A tyrosine at the end of a helix rich in lysine and arginine is the landmark of this site on the target, the VHS domain of LAS seventeen-binding protein 5 from Saccharomyces cerevisiae.

Target sequence: TIFRIVSSRDYTLEVELAPLIQLIKADHNDYNYTVNQEEAARALRKKIKYGNRLQQSRTLDLLDLFISQGVKFTVMYNDDKLLQRLRGMATNSENSGSGEKYEPRIIKKCAAYAISWLNYITQNNLENARAYSGLYQLGQTVKQRYS

The starting design was an 84-residue minibinder that could not be placed reliably on the target.

Starting sequence: GDFSDEDIEDFKEFVEDIIKEAKEVYGINDPEITRKLIQLASRASQYSPERSQEIARSLLGIFHGGDPNMAFDLRKELKRILNS

Predicted structure:
């Protein structure tokens, strides 16, 4: 599961990525596809908010791998709570769920990914694609904060 | 201070994450620990944001700093929290 994949250095994200994507797609069952994306977004945002450094770092890597593979997880990428936690981390405007500050290295990684995703969207003319609207806004917010 | 519906939900999610990590990552399958963590999640509405952050900090300290005796540490801390 996402929980185990991001919690252990023993899991290679590249090896687990394709089976995980197929599991989420649910053999193209629309209801299960939506539910699986909601559950994935929930797992990802929990690890951003409450994970240790390894879990946070690997969660960001996993999300980037989904995006870089071109998978249009519309429900996952537009999950409001996931976007909020990514923005809070990347802009250093929110603390973790324990009330502690995120580590500077993780903040920088999250910000770099948010901007990288904005560049990807822009360079591939995906600004109007529904799947990327939340990531587009996230990237603009992060870019503006640090300009 | 006010403890919004979002604050309650966030704390419940944190406790659920602790249950999953205890079982999946650390192999802790003690039914009493599971029951007390569920009880803690159920009582979330009774905590202020400051109280919830204190509890979160305590549990994370056990999990992230804990070692072979994590199940014992969790049981002890849960008794303290739920009986206070």
């Amino acid at each position: 599961t996402i929980f185990r994949i991001v919690s252990s250095r023993d899991y290679t994200l590249e090896v687990e990525l394709a089976p995980l994507i197929q599991l989420i797609k649910a053999d193209h069952n629309d209801y299960n596809y939506t539910v699986n994306q909601e559950e994935a977004a929930r797992a990802l945002r929990k690890k951003i908010k409450y994970g240790n450094r390894l879990q946070q770092s690997r969660t960001l890597d996993l999300l980037d791998l989904f995006i870089s593979q071109g998978v249009k997880f519309t429900v996952m990428y537009n999950d409001d709570k996931l976007l909020q936690r990514l923005r809070g981390m990347a802009t250093n405007s929110e603390n973790s769920g324990s009330g502690e500050k995120y580590e500077p290295r993780i903040i920088k990684k999250c910000a770099a990914y948010a901007i990288s995703w904005l560049n990807y969207i822009t360079q591939n003319n995906l600004e109007n694609a529904r799947a990327y609207s939340g990531l587009y806004q996230l990237g603009q917010t992060v870019k503006q904060r640090y300009s | 201070g006010d403890f919004s519906d979002e604050d309650i939900e966030d704390f419940k999610e944190f406790v659920e994450d602790i249950i999953k990590e205890a079982k999946e990552v650390y192999g802790i399958n003690d039914p009493e620990i599971t029951r007390k963590l569920i009880q803690l999640a159920s009582r979330a509405s009774q905590y202020s944001p400051e109280r919830s952050q204190e509890i979160a900090r305590s549990l994370l300290g056990i999990f992230h700093g804990g070692d072979p005796n994590m199940a014992f540490d969790l049981r002890k801390e849960l008794k303290r929290i739920l009986n206070s």

Every structure here, and every gain, loss or neutral effect, was computed rather than measured. Each trial mutated the best design so far, called the baseline.

## Trial 1: E21L, V25T, H64S

The variant with E21L and V25T in binder helix 1 and H64S in helix 3 was assessed, and the predicted effect was inconsequential. It fared as poorly as the start, with no dependable binding mode to interpret, and was dropped.

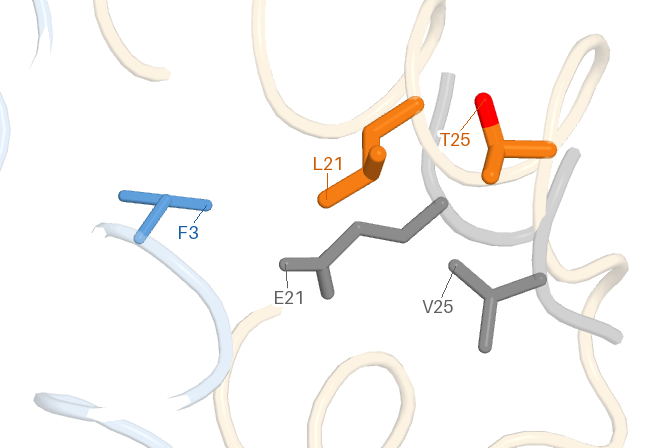
E21L and V25T near target F3, with the old binder laid onto the new pose, old side chains in gray, new ones in orange and target residues in blue. In every panel, a dashed line is a polar contact in that particular model; the text goes by what most predictions agree on, which may be fewer bonds.

## Trial 2: D17F, K20E, A56Q

With D17F, K20E and A56Q included, the binder was predicted to outbind the baseline by a wide margin. A defined interface appeared. In helix 1, F17 lay against target F3, K46, K47 and Y50, while E20 touched target F3 and formed a salt bridge with K46. Q56, in helix 3, only grazed target Y50, G97 and S98.

A phenyl ring plausibly suited the aromatic rings and lysine stems better than aspartate, and glutamate complemented a positive charge that lysine would repel. No mutation was isolated, and all three were carried forward.

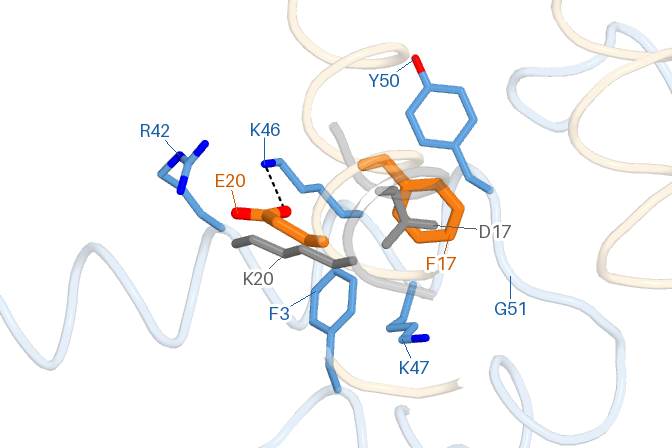
D17F and K20E with target F3, R42, K46, K47, Y50 and G51.

## Trial 3: F14Y, Q53Y, H64I

Once F14Y, Q53Y and H64I were in the sequence, predicted affinity was far lower, and the binder's placement became uncertain. Previously, binder F14 had rested on target Y50, H64 had hydrogen-bonded to that tyrosine's backbone and touched N52, and Q53 had skimmed the target's G97–G99 loop. Disturbing two partners of Y50 may have been too much, though the bulkier Y53 could also have been responsible.

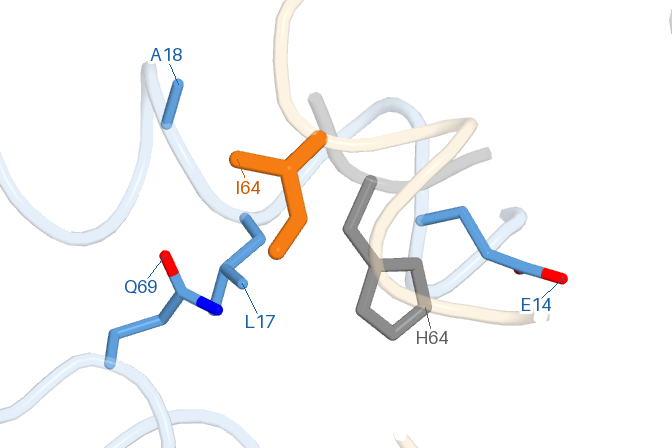
H64I with target E14, L17, A18 and Q69, the old binder laid onto the new pose.

## Trial 4: E16F, F17W, R57Q

Mutations E16F, F17W and R57Q sent predicted affinity sharply down, again leaving no trustworthy pose. Binder E16 had paired with target R42 and K46, F17 had sat among F3, K46, K47 and Y50, and R57 had brushed target S98 and E100. Removing an acid from a basic patch, or crowding it with tryptophan's larger ring, could explain the drop.

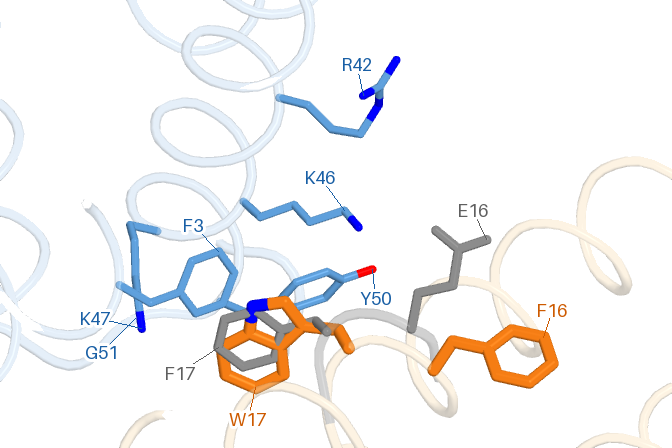
F17W and E16F with target F3, R42, K46, K47, Y50 and G51.

## Trial 5: E20Q, Q53H, R57K

For the E20Q, Q53H and R57K variant, the computed verdict was detrimental. Binder Q20 still touched target F3 but could not form the salt bridge with K46, and binder E24 lost its bridge to target R4. In exchange, H53 hydrogen-bonded to the target's S98 backbone, and K57 and E13 paired with target E100 and R42, respectively. The lost charge pairs apparently mattered more than the new contacts.

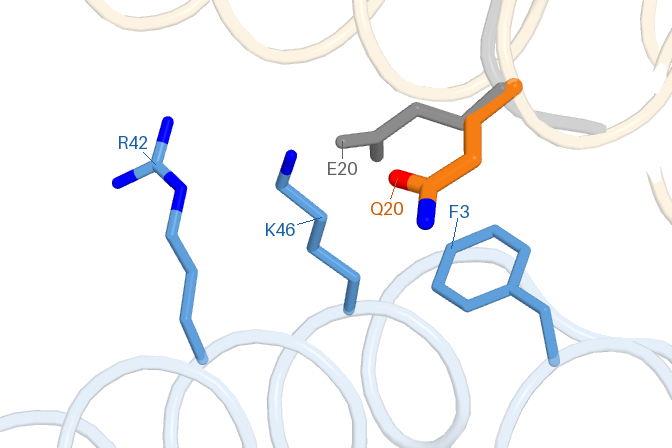
E20Q with target F3, R42 and K46.

## Trial 6: E24H

As long as it carried E24H, the binder was predicted to fall far short of the baseline. This helix 1 glutamate had formed a salt bridge with target R4, whereas histidine offered only hydrogen bonds. Since the mutation came alone, it gave good grounds to infer that the position needed its negative charge.

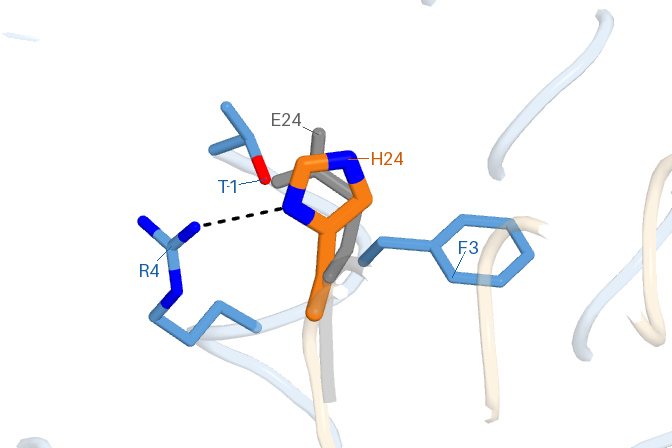
E24H with target T1, F3 and R4.

## Trial 7: H64Q

With H64Q in the sequence, modelled affinity was essentially unchanged. Glutamine gave up the hydrogen bond to the target's Y50 backbone and scarcely reached N52, while binder D10, E24 and Q56 picked up contacts. The histidine's bond therefore seemed dispensable or readily compensated. The baseline kept H64.

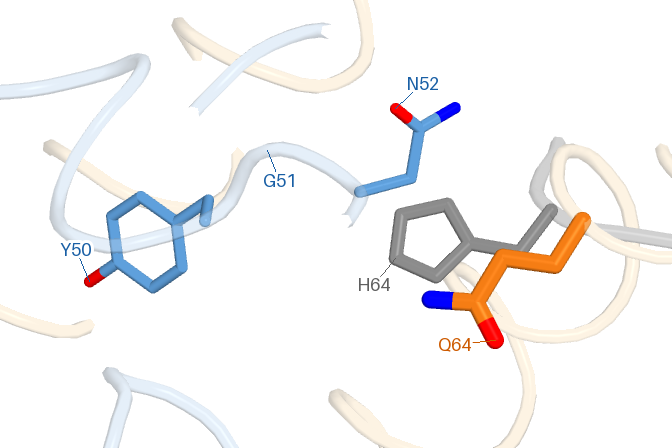
H64Q with target Y50, G51 and N52.

## Trial 8: S52L

Mutation S52L nudged predicted affinity up. Neither residue at this helix 3 position made lasting contact with the target, but binder Q56, one turn along, gained a hydrogen bond to the backbone of target G97. Leucine favors helices more than serine does and may have steadied this stretch. S52L joined the baseline.

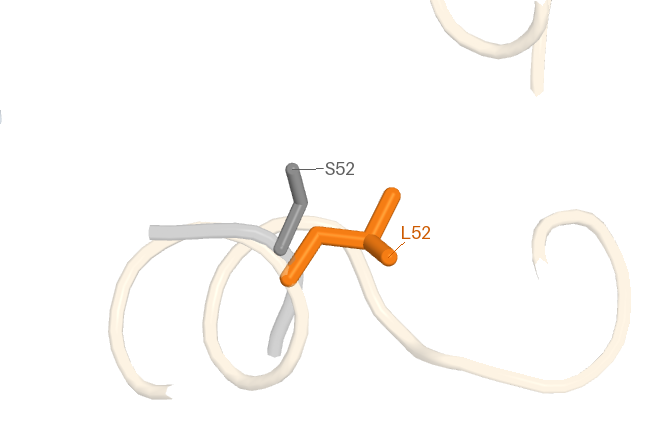
S52L, with no target residue close enough to draw.

## Trial 9: A71S

The A71S variant was evaluated and predicted to be detrimental. Position 71, in helix 4, stayed off the interface, yet binder Q53 and Q56 lost their hydrogen bonds to the target backbone at G97 and S98. New helix 1 contacts did not make up the difference. A polar hydroxyl may have disturbed the binder's own packing and shifted helix 3.

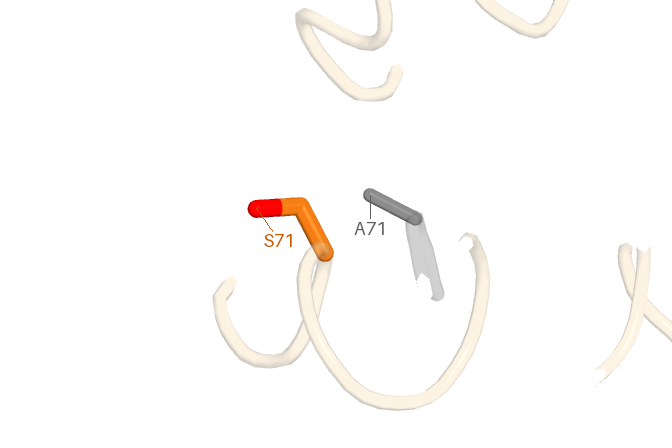
A71S, the old binder laid onto the new pose, with no target residue close enough to draw.

## Trial 10: D2N, S48T, M70L

Carrying D2N, S48T and M70L, the binder was expected to underperform the baseline. The first two lay in loops and the third in helix 4, none steadily touching the target before or after. Binder Q53 again lost its bonds to target G97 and S98, although E20 gained a salt bridge with target R42. The harm was presumably indirect.

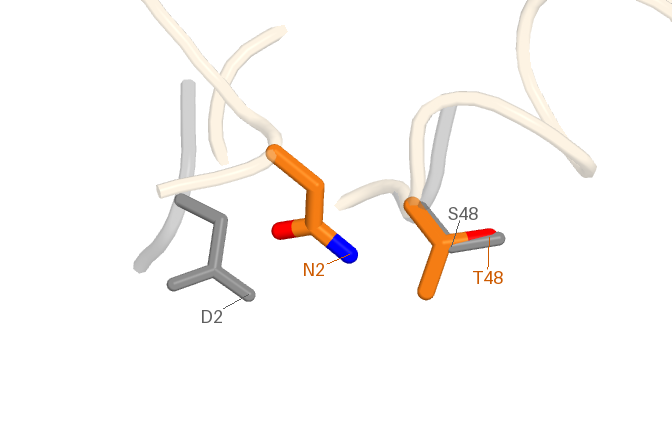
D2N and S48T, the old binder laid onto the new pose, with no target residue in drawing range.

## Trial 11: V15I, R43K, G65A

After V15I, R43K and G65A went into helices 1, 2 and 3, computed affinity stayed about level. Neither the old nor the new residues engaged the target consistently. Binder E13, E20 and E24 gained polar contacts without evident benefit, and the mutations were set aside.

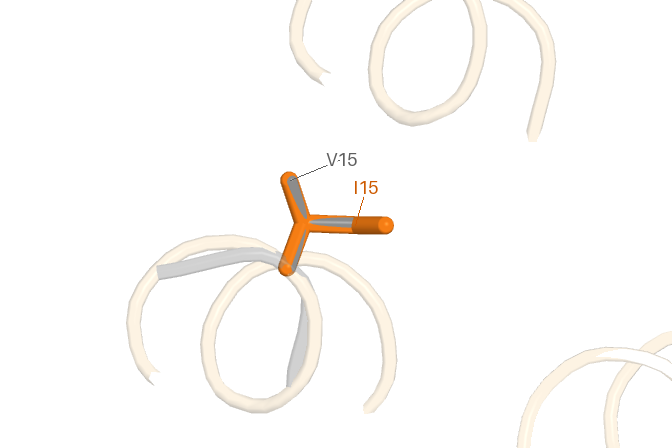
V15I, with no target residue near enough to show.

## Trial 12: D7E, R43K, S48T

Mutations D7E, R43K and S48T left predicted affinity flat. Each preserved its side chain's chemical character at a position without steady target contact. Binder D10 gained a backbone hydrogen bond to target Y50, but the baseline stood.

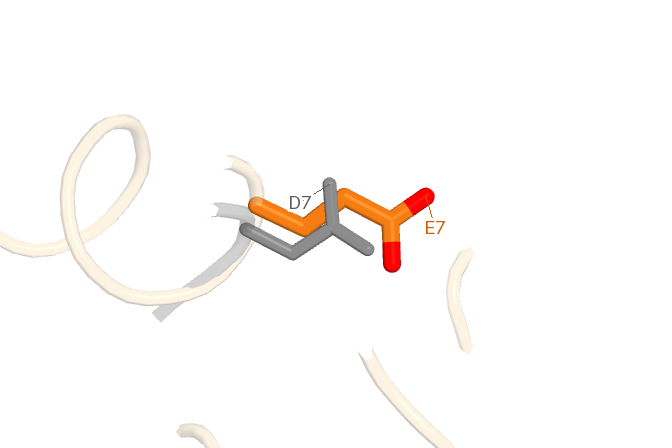
D7E, with no target residue close enough to draw.

## Trial 13: V25I, T34E, R51Q

The computed verdict on V25I, T34E and R51Q was strongly detrimental. Like valine, binder I25 rested against target F3 and S7, while positions 34 and 51, in helices 2 and 3, remained off the interface. Binder Q53 lost its bonds to the target loop and H64 left target N52, even as helix 1 added salt bridges. Extra bulk or altered charge may have displaced helix 3, but the contacts did not single out a cause.

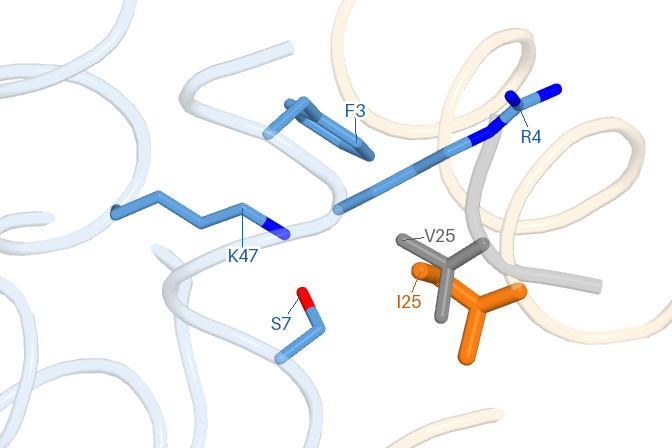
V25I with target F3, R4, S7 and K47.

## Trial 14: D73K

With D73K included, the binder was predicted to trail the baseline slightly. Neither side chain at this helix 4 position held a target contact. Binder D10 gained a backbone hydrogen bond to target Y50, which did not explain the small loss.

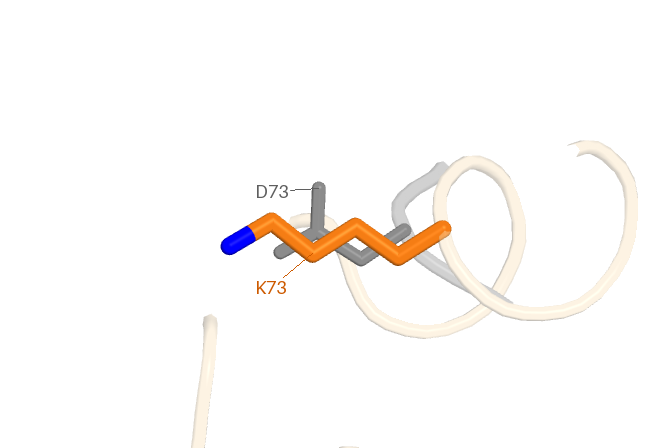
D73K, with no target residue in drawing range.

## Trial 15: E20M, L60V, H64S

Once E20M, L60V and H64S were in place, modelled affinity was much lower. Binder M20 kept contact with target F3 but forfeited the K46 salt bridge. L60 had packed against target Y50 and S98, whereas the shorter valine hardly reached Y50. S64 lost histidine's hold on target Y50, G51 and N52, and binder Q53 and Q56 released the target loop. Both contact helices gave up interactions, so the cost may have been shared.

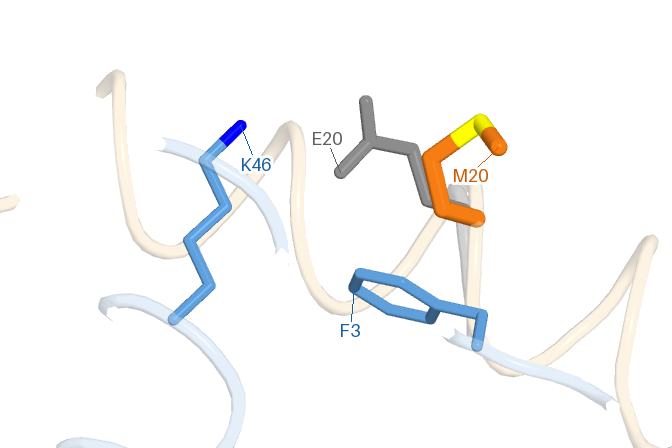
E20M with target F3 and K46.

## Trial 16: D7E, F63I, D73K

Mutations D7E, F63I and D73K moved predicted affinity up. None of these positions steadily touched the target before or after, but binder D10 gained salt bridges with target K81 and R85 and a backbone hydrogen bond to Y50. D7E had been part of a neutral set and D73K slightly harmful alone, which hinted at repacking around F63I in helix 3, although a joint effect remained possible. All three were kept.

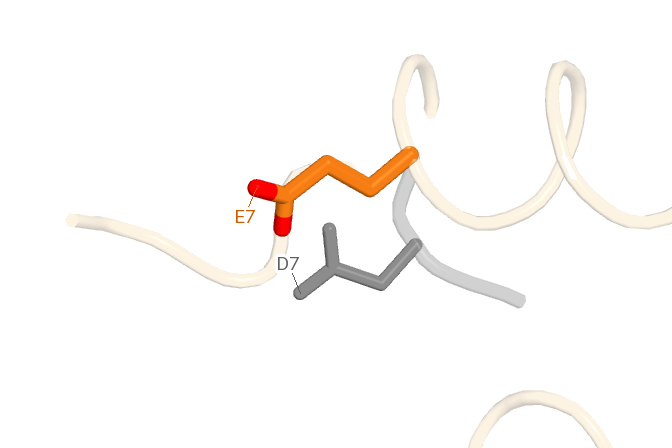
D7E, with no target residue near enough to show.

## The resulting design

The best design came from trial 16 and was predicted to bind far better than the start. It carried D7E, D17F, K20E, S52L, A56Q, F63I and D73K.

Final sequence: GDFSDEEIEDFKEFVEFIIEEAKEVYGINDPEITRKLIQLASRASQYSPERLQEIQRSLLGIIHGGDPNMAFKLRKELKRILNS

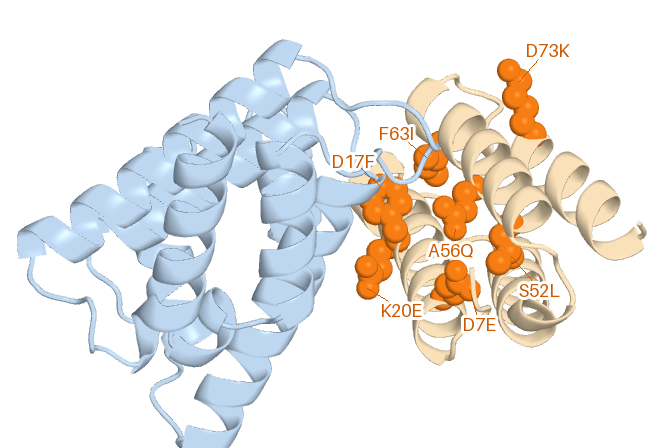
The final complex, with the target pale blue, the binder pale orange and side chains that differ from the start as orange spheres.

## What this target wants

The predictions favored a nonpolar center around target Y50, supplied by binder F14, F17 and L60, with F17 also reaching target F3. Acids along helix 1 met the surrounding positive charges: binder D10 paired with target K49, K81 and R85; E13 with R42, R45 and R85; E16 with R42 and K46; E20 with K46; E21 with K47; and E24 with R4. Of these acids, only E24 was tested alone.

On helix 3, the predictions favored polar side chains that could bond to the target backbone, notably Q53 and Q56 at the G97–S98 loop. Binder position 64 accepted histidine or glutamine, and leucine at 52 helped slightly from outside the interface.

The changes to avoid were removing the charge at binder position 24 and, on the evidence of combined mutations only, removing it at 16 or 20, enlarging F14 or F17, or shortening L60. Mutations away from the interface, such as A71S, also carried risk: every variant that lost Q53's loop hydrogen bonds was predicted to bind worse, whatever contacts it gained.